Scientist: The surface this nanobody covers is mostly helical, a hydrophobic patch with polar edges, on an acyl carrier protein from Actinomadura.

The target is: MQEHTRQRPTSEALRAMVAEIMEIDVGEVTPEASFPTDLGMDSLQKTAVVVAMEQRFGVTLAPEQAAEARSVDDLLRLVGGEV

The starting nanobody is: QVQLQESGGGLVQAGGSLRLSCAASGNVINVLVMGWYRQAPGKERELVASITTKGVTDYADSVKGRFTISRDNAKNTVYLQMNSLKPEDTAVYYCAAFILERGDYDPGGFSFKFYWGQGTQVTVSS

The two are predicted to dock like this:
Amino acid sequence: MQEHTRQRPTSEALRAMVAEIMEIDVGEVTPEASFPTDLGMDSLQKTAVVVAMEQRFGVTLAPEQAAEARSVDDLLRLVGGEV
Amino acid sequence: QVQLQESGGGLVQAGGSLRLSCAASGNVINVLVMGWYRQAPGKERELVASITTKGVTDYADSVKGRFTISRDNAKNTVYLQMNSLKPEDTAVYYCAAFILERGDYDPGGFSFKFYWGQGTQVTVSS
């Protein structure tokens, strides 16, 4: 069987993924933490997060919306809007 | 099990040019984002330029108009053409790549990881 449905990410899963990519403690990656100002994420690291999210969870993010997302909560709203 | 091999650094006079190269090899499924960072003595590492598989680029303000990043997706290689070099560009330049690789433990799974080159020295004399 080749058919499968990937589950939407949870806040917990996205926070863990961001922490892994940024090599920081998951406690620093609160759902509201600002990627550039709270986490010090540069544009290359943010691009990596977006691509990892698309690959790991089987989602597609509109580029303009992904560019505006600044937190885990923002990313979660995008995948809910794309269901 | 991925290696990044940098080349092209060296000593050059102000106003001159250098071209850096960085090739990814090993257990690579896809190189998703590539770029260059630099670090001068006593300063924090900074992102210089990045490029996606689709060719979307980004540059630090201090290098816009002087540096050009490009990539050859078939060779998993990124290039940084550095023109009009200034003494302020003196730094160790590090290649970075965000790579999708086949996981050793996860059958049918893939993993992502940042890889870093060892760095290549660029010195711009006045």

How do they meet?

Colleague: All structures and binding outcomes here come from computation rather than experiment. Numbering is sequential along each chain, not an antibody scheme. The binder's Val33, Tyr37, Leu47, Ser50 and Phe114 surround target Leu44, while CDR3 aromatics reach across target Ile21, Ala48 and Ala52. Each variant edits the best binder so far, the template.

Scientist: Take G35K with D58E. Binder Gly35 grazes target Leu44, and Asp58 hydrogen-bonds to target Ser43. How does the variant rank against the template?

Colleague: Far below it in predicted binding, with no reliable placement. Lysine may force bulk and charge against target Leu44, though the longer acid could also spoil the hydrogen bond.

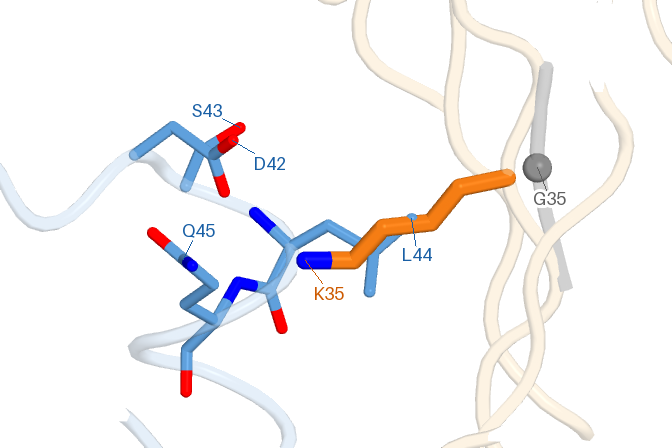
G35K laid onto the template's pose, with the old side chain gray, the new one orange, and target Asp42, Ser43, Leu44 and Gln45 blue. Here and below, any dashes link polar atoms that lie close in one sampled model; a bond that most other predictions lack is treated as absent in the text.

Scientist: Binder Leu32 rests on target Val51. Is L32I, with G35F beside target Leu44, harmful or helpful?

Colleague: Very harmful, as modelled. No convincing complex emerges. Isoleucine is a modest change, so I suspect the ring cannot fit where glycine sits.

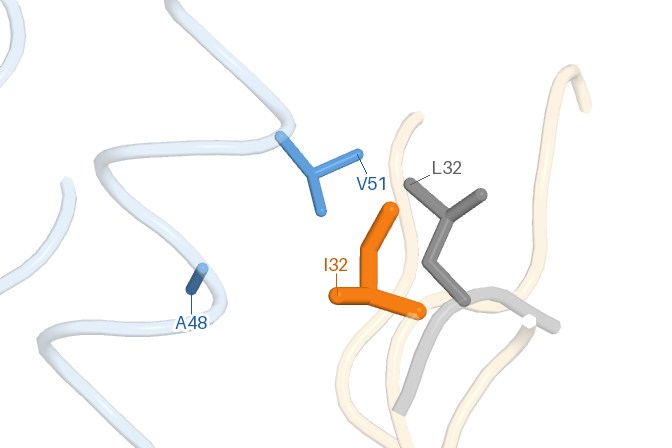
L32I near target Ala48 and Val51.

Scientist: Binder Phe98 covers target Ile21, Ala48 and Ala52. Suppose I say F98L, with L32V at target Val51, impairs recognition. True?

Colleague: True, in the prediction. Val32 keeps its contact, but Leu98 touches target Leu44 and Ala48, giving up Ile21 and Ala52, and other CDR3 contacts shift. Leucine probably spans the patch less well than a flat ring.

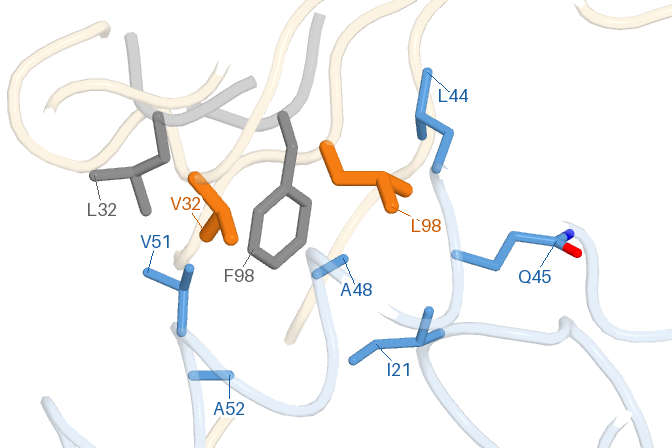
F98L and L32V with target Ile21, Leu44, Ala48, Val51 and Ala52.

Scientist: V33F enlarges a valine touching target Leu44 and Thr47, and F98W enlarges the ring over target Ala48. Is this a stronger binder?

Colleague: No, it is predicted to be far weaker, and its position is uncertain. Two enlargements together may overcrowd the interface.

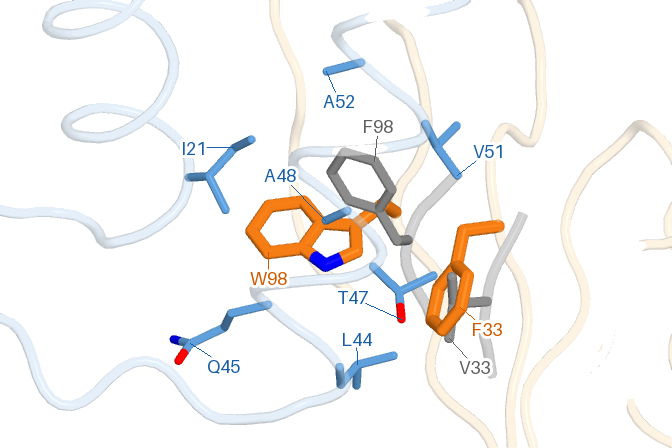
V33F and F98W with target Ile21, Leu44, Thr47 and Ala48.

Scientist: Binder Ser50 touches target Leu44, while Tyr105 has no lasting contact. Is S50M with Y105D going to bind worse?

Colleague: No, better by prediction, and this becomes the template. Met50 reaches both Leu44 and Thr47 on the target, and Asp105 makes no steady contact. Methionine's flexible, nonpolar chain plausibly fills spare room, although neither edit is tested alone.

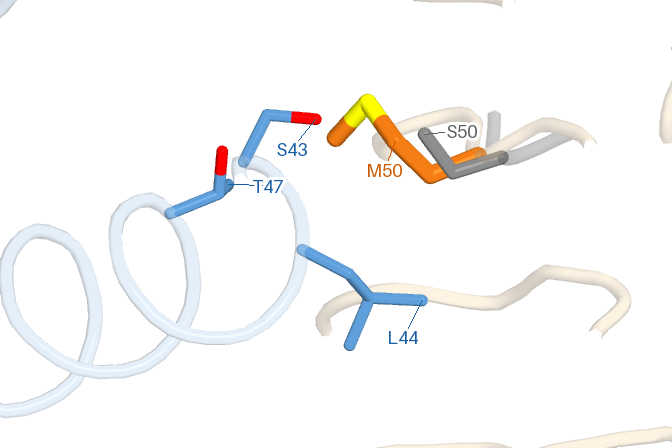
S50M with target Ser43, Leu44 and Thr47.

Scientist: Consider L32Y, M50L, G108I and F114Y. Leu32 meets target Val51, Met50 target Leu44 and Thr47, and Phe114 target Ile21, Leu44 and Ala48; Gly108 has no steady partner. Is an improvement predicted?

Colleague: No, a large step backward. Tyr32 adds target Gln55, Leu50 trades target Thr47 for Ser43, and Tyr114 hydrogen-bonds to the target backbone at Leu44 and Gln45. Binder Phe112 loses target Arg56. Burying a hydroxyl may cost more than its bonds repay, but the contacts identify no single cause.

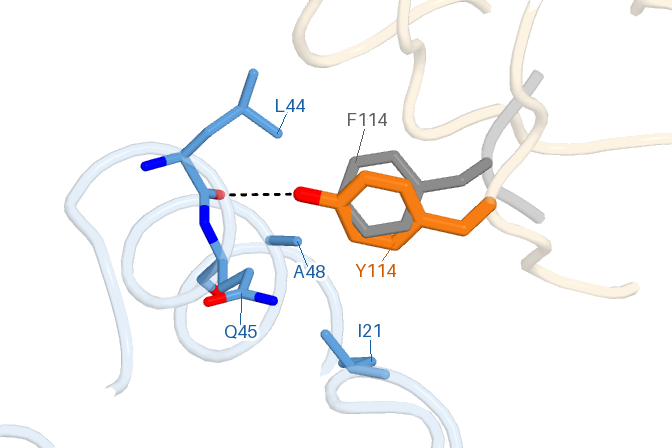
F114Y with target Ile21, Leu44, Gln45 and Ala48.

Scientist: V56I and G109I alter CDR2 and CDR3 residues lacking stable target contacts. Where does that variant rank?

Colleague: About level in predicted binding, so the template stays. Neither isoleucine engages the target, which probably explains why the added hydrophobic bulk buys nothing.

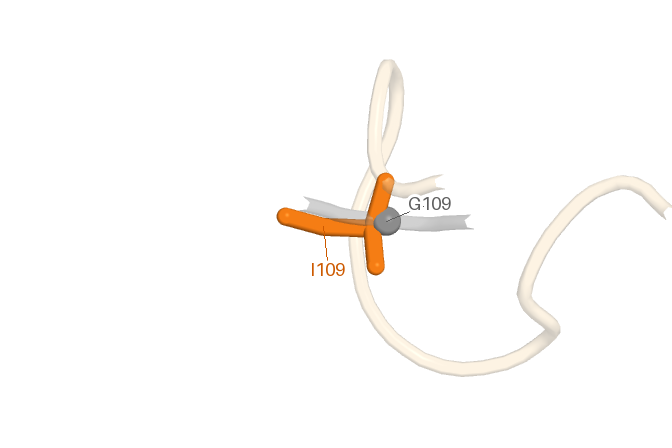
G109I, with no target residue near enough to draw.

Scientist: Now L32G, G103A, F110E and F112Y. Leu32 touches target Val51, Phe112 lies against target Ala52 and Arg56, and the others have no regular partner. Harmful or helpful?

Colleague: Helpful, as computed, and all are carried forward. Gly32 only brushes target Val51, Tyr112 settles on target Val51 and Gln55, and Glu110 makes a backbone hydrogen bond to that glutamine. Ala103 remains unengaged, while binder Met50 gains target Ser43 and Leu100 gains target Gln55. Shrinking residue 32 may make room for the tyrosine, so the edits could be cooperating.

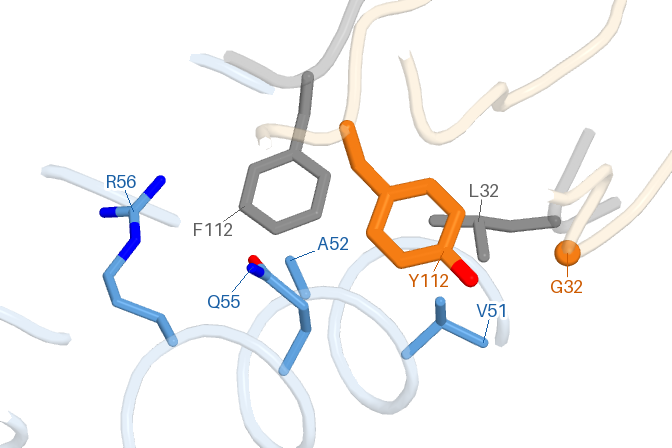
F112Y and L32G with target Val51, Ala52, Gln55 and Arg56.

Scientist: With Gly32 skimming target Val51 and Phe114 now on target Leu44 and Ala48, is it true that G32S plus F114M impairs recognition?

Colleague: Not true; predicted recognition improves, making this the template. Ser32 sits against target Val51, Met114 against target Ile21 and Leu44. Binder Trp116 gains a hydrogen bond to target Glu23, though Leu100 loosens from target Gln55. Perhaps serine restores contact without crowding, while methionine bends to the surface more easily than a ring.

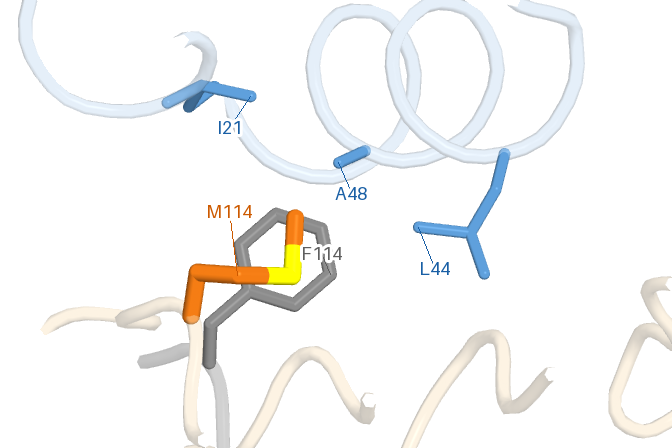
F114M with target Ile21, Leu44 and Ala48.

Scientist: Y112K replaces the ring on target Val51 and Gln55, and M114Q the methionine on target Ile21 and Leu44. A stronger binder?

Colleague: No, much weaker in the model. Lys112 touches target Ala52 but lies near the like charge of target Arg56, and Gln114 scarcely reaches target Leu44. Repulsion and lost hydrophobic packing probably both contribute.

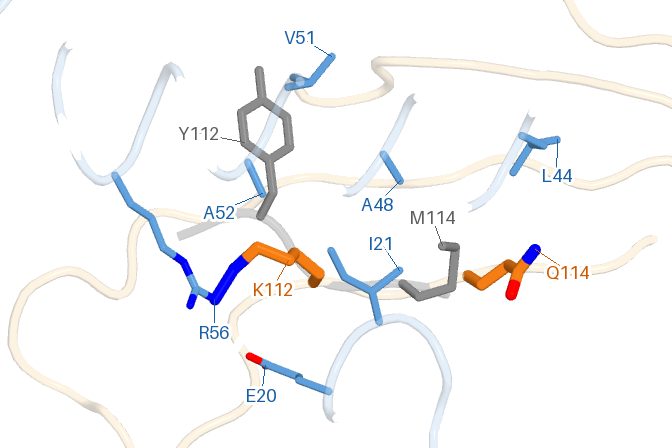
Y112K and M114Q with target Ile21, Leu44, Val51, Ala52 and Arg56.

Scientist: Take S32V, V33I, F98Y and S111T. Ser32 meets target Val51; Val33 target Leu44, Thr47 and Ala48; Phe98 target Ile21, Ala48, Val51 and Ala52. Ser111 grazes target Gln55 and Arg56. Does binding get worse?

Colleague: Yes, it is expected to be far worse. Val32 and Ile33 keep the same partners, but Tyr98 loses target Ala52, Thr111 has no steady contact, and binder Glu110 loses its bond to target Gln55. Small additions of bulk may together disturb a close fit.

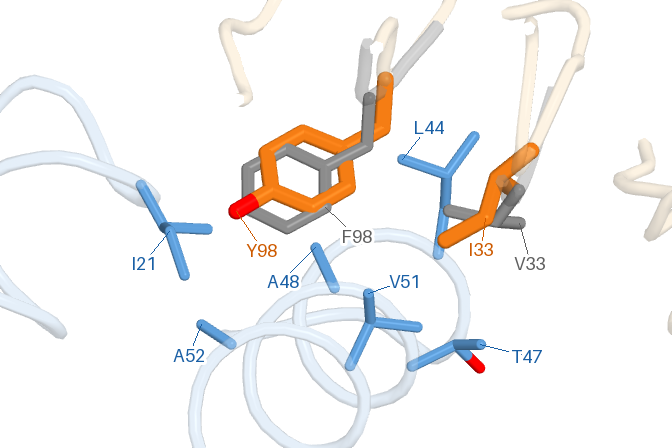
F98Y and V33I with target Ile21, Leu44, Thr47, Ala48 and Ala52.

Scientist: G35V, T52I and L100T change residues that lightly touch target Leu44, Thr47 and Gln55, respectively, and come with F98L over target Ala48. An improvement?

Colleague: No, a big predicted setback, with no dependable structure to inspect. Crowding at binder position 35 and loss of the ring are both plausible causes.

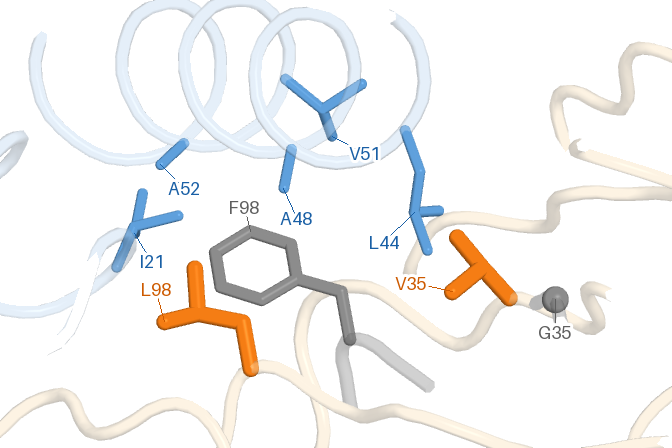
F98L and G35V with target Ile21, Leu44, Ala48, Val51 and Ala52.

Scientist: Binder Ala96 just reaches target Leu44, and Met114 contacts target Ile21 and Leu44. How does A96W with M114W rank?

Colleague: Far below the template in computed binding. The placement is unresolved, but two tryptophans probably exceed the space around target Leu44.

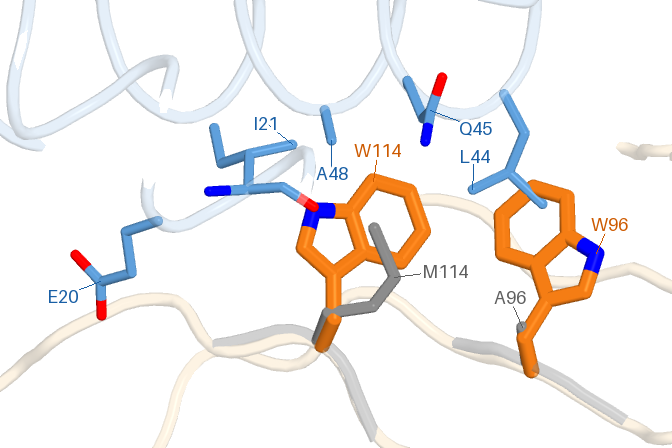
M114W and A96W laid onto the template's pose, with target Ile21, Leu44, Gln45 and Ala48.

Scientist: S32A, V33S and F98L trim side chains along the target helix from Leu44 to Ala52, and M34R replaces one brushing target Leu44. Do they help or harm together?

Colleague: They harm the predicted complex greatly, leaving no trustworthy arrangement. Hydrophobic coverage may be lost, and since this methionine usually points into a nanobody's core, arginine could also upset the fold.

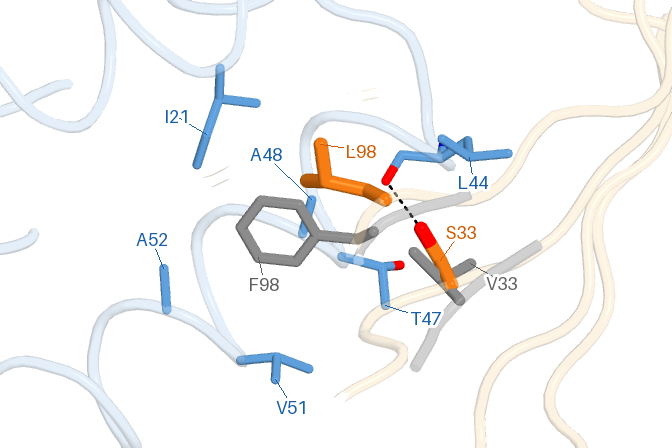
F98L and V33S with target Ile21, Leu44, Thr47 and Ala48.

Scientist: Phe98 spans target Ile21, Ala48, Val51 and Ala52, while Leu100 hardly meets target Gln55. F98W with L100V would impair recognition: true?

Colleague: True, as modelled. Both new residues retain those contacts, but binder Glu110 loses its bond to target Gln55, and Tyr112 leaves target Val51. The larger ring may displace the neighbouring stretch of CDR3.

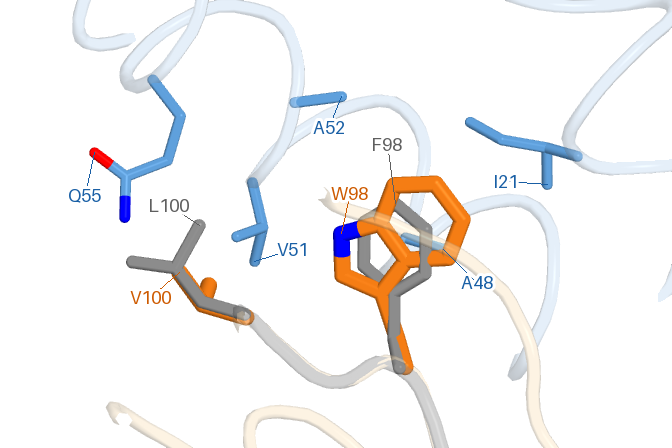
F98W and L100V with target Ile21, Ala48, Val51, Ala52 and Gln55.

Scientist: Met34 has only a glancing contact with target Leu44, and Tyr112 lies on target Val51 and Gln55. Is the M34L, Y112V variant stronger?

Colleague: No, predicted binding is far weaker. Leu34 stays marginal, Val112 shifts to target Glu20 and Arg56, and binder Ser32 and Glu110 lose their contacts. Valine seems too short to do the tyrosine's job, though the core edit may matter too.

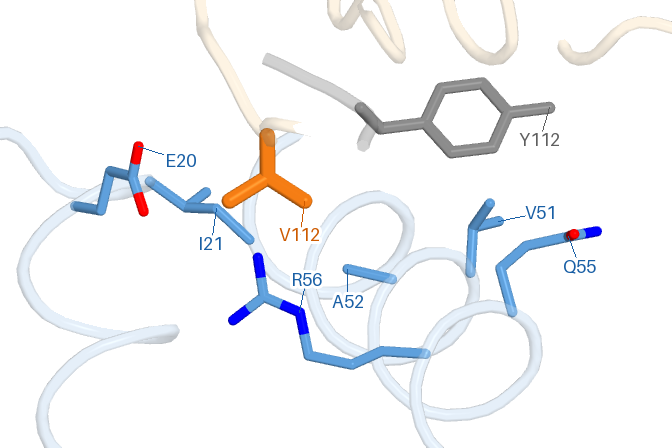
Y112V with target Glu20, Val51, Gln55 and Arg56.

Scientist: S32L returns leucine to the spot against target Val51, and G108S changes a glycine without a stable contact. Does that bind worse?

Colleague: Yes, worse by prediction. Leu32 touches target Val51, but binder Phe98 no longer does, and Glu110 loses its bond to target Gln55. Ser108 stays unengaged. Leucine may compete with CDR3 for space, although replacing glycine could also restrict that loop.

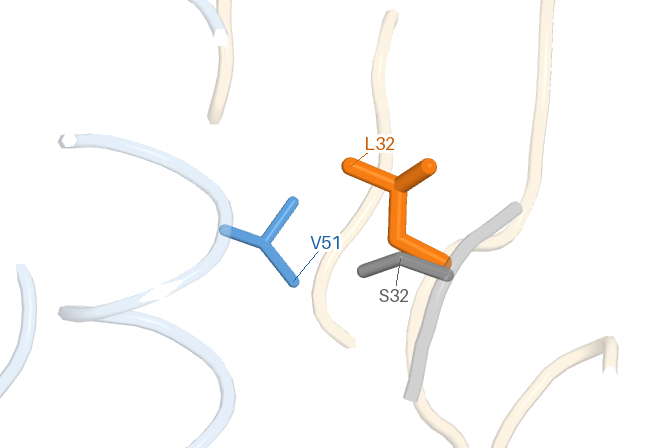
S32L beside target Val51.

Scientist: Binder Ser32 and Phe98 share target Val51. Does S32E with F98L improve on the template?

Colleague: No, it is a computed step backward. Both still touch that valine, but Leu98 misses target Ile21 and Ala52, and binder Trp116 loses its bond to target Glu23. New packing elsewhere, including binder Tyr112 on target Ala52, apparently cannot compensate.

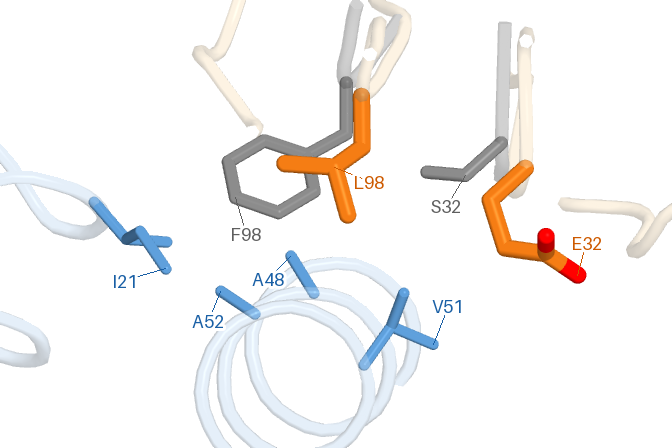
F98L and S32E with target Ile21, Ala48, Val51 and Ala52.

Scientist: And where does S32I with V33S rank? The serine contacts target Val51, the valine target Leu44, Thr47 and Ala48.

Colleague: Far below the template in predicted binding. Ile32 keeps target Val51, but Ser33 merely grazes target Leu44 and Thr47. Losing valine's nonpolar packing is a likely cause, perhaps compounded by bulk at binder position 32.

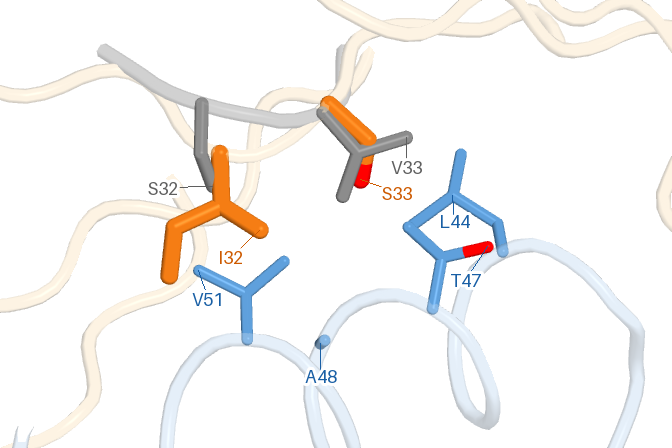
V33S and S32I with target Leu44, Thr47, Ala48 and Val51.

Scientist: Which design is best overall?

Colleague: The one carrying L32S, S50M, G103A, Y105D, F110E, F112Y and F114M relative to the start. It is predicted to bind far better, with a confidently modelled interface.

Its sequence is: QVQLQESGGGLVQAGGSLRLSCAASGNVINVSVMGWYRQAPGKERELVAMITTKGVTDYADSVKGRFTISRDNAKNTVYLQMNSLKPEDTAVYYCAAFILERADDDPGGESYKMYWGQGTQVTVSS

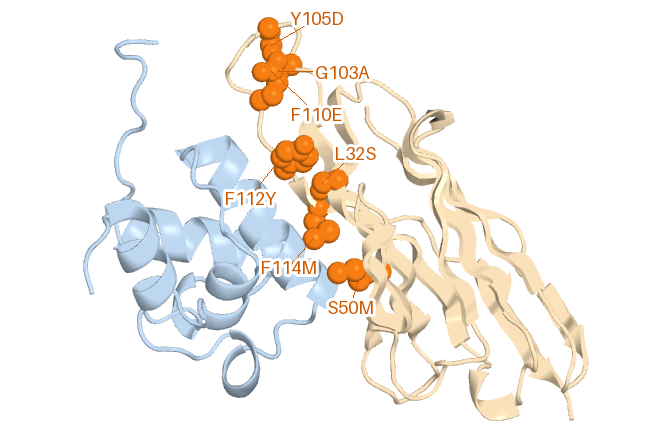
The final complex, with the target pale blue, the binder pale orange, and side chains differing from the start as orange spheres.

Scientist: So what does this target want from a binder?

Colleague: The predictions favor closely fitted nonpolar side chains: binder Val33, Leu47, Met50 and Met114 around target Leu44, and Phe98 across target Ile21, Ala48, Val51 and Ala52. They favor a small binder residue at 32, with Tyr112 covering target Val51 and Gln55. At the edges, binder Tyr37, Asp58 and Trp116 hydrogen-bond to target Asp42, Ser43 and Glu23, respectively, and Glu110 makes a backbone bond to target Gln55.

In the binder, they disfavor enlarging Gly35 or Ala96, replacing Val33 or Phe98, putting polar or oversized side chains at 114, and placing positive charge near target Arg56. Because the edits come in groups, each single-position preference remains an inference.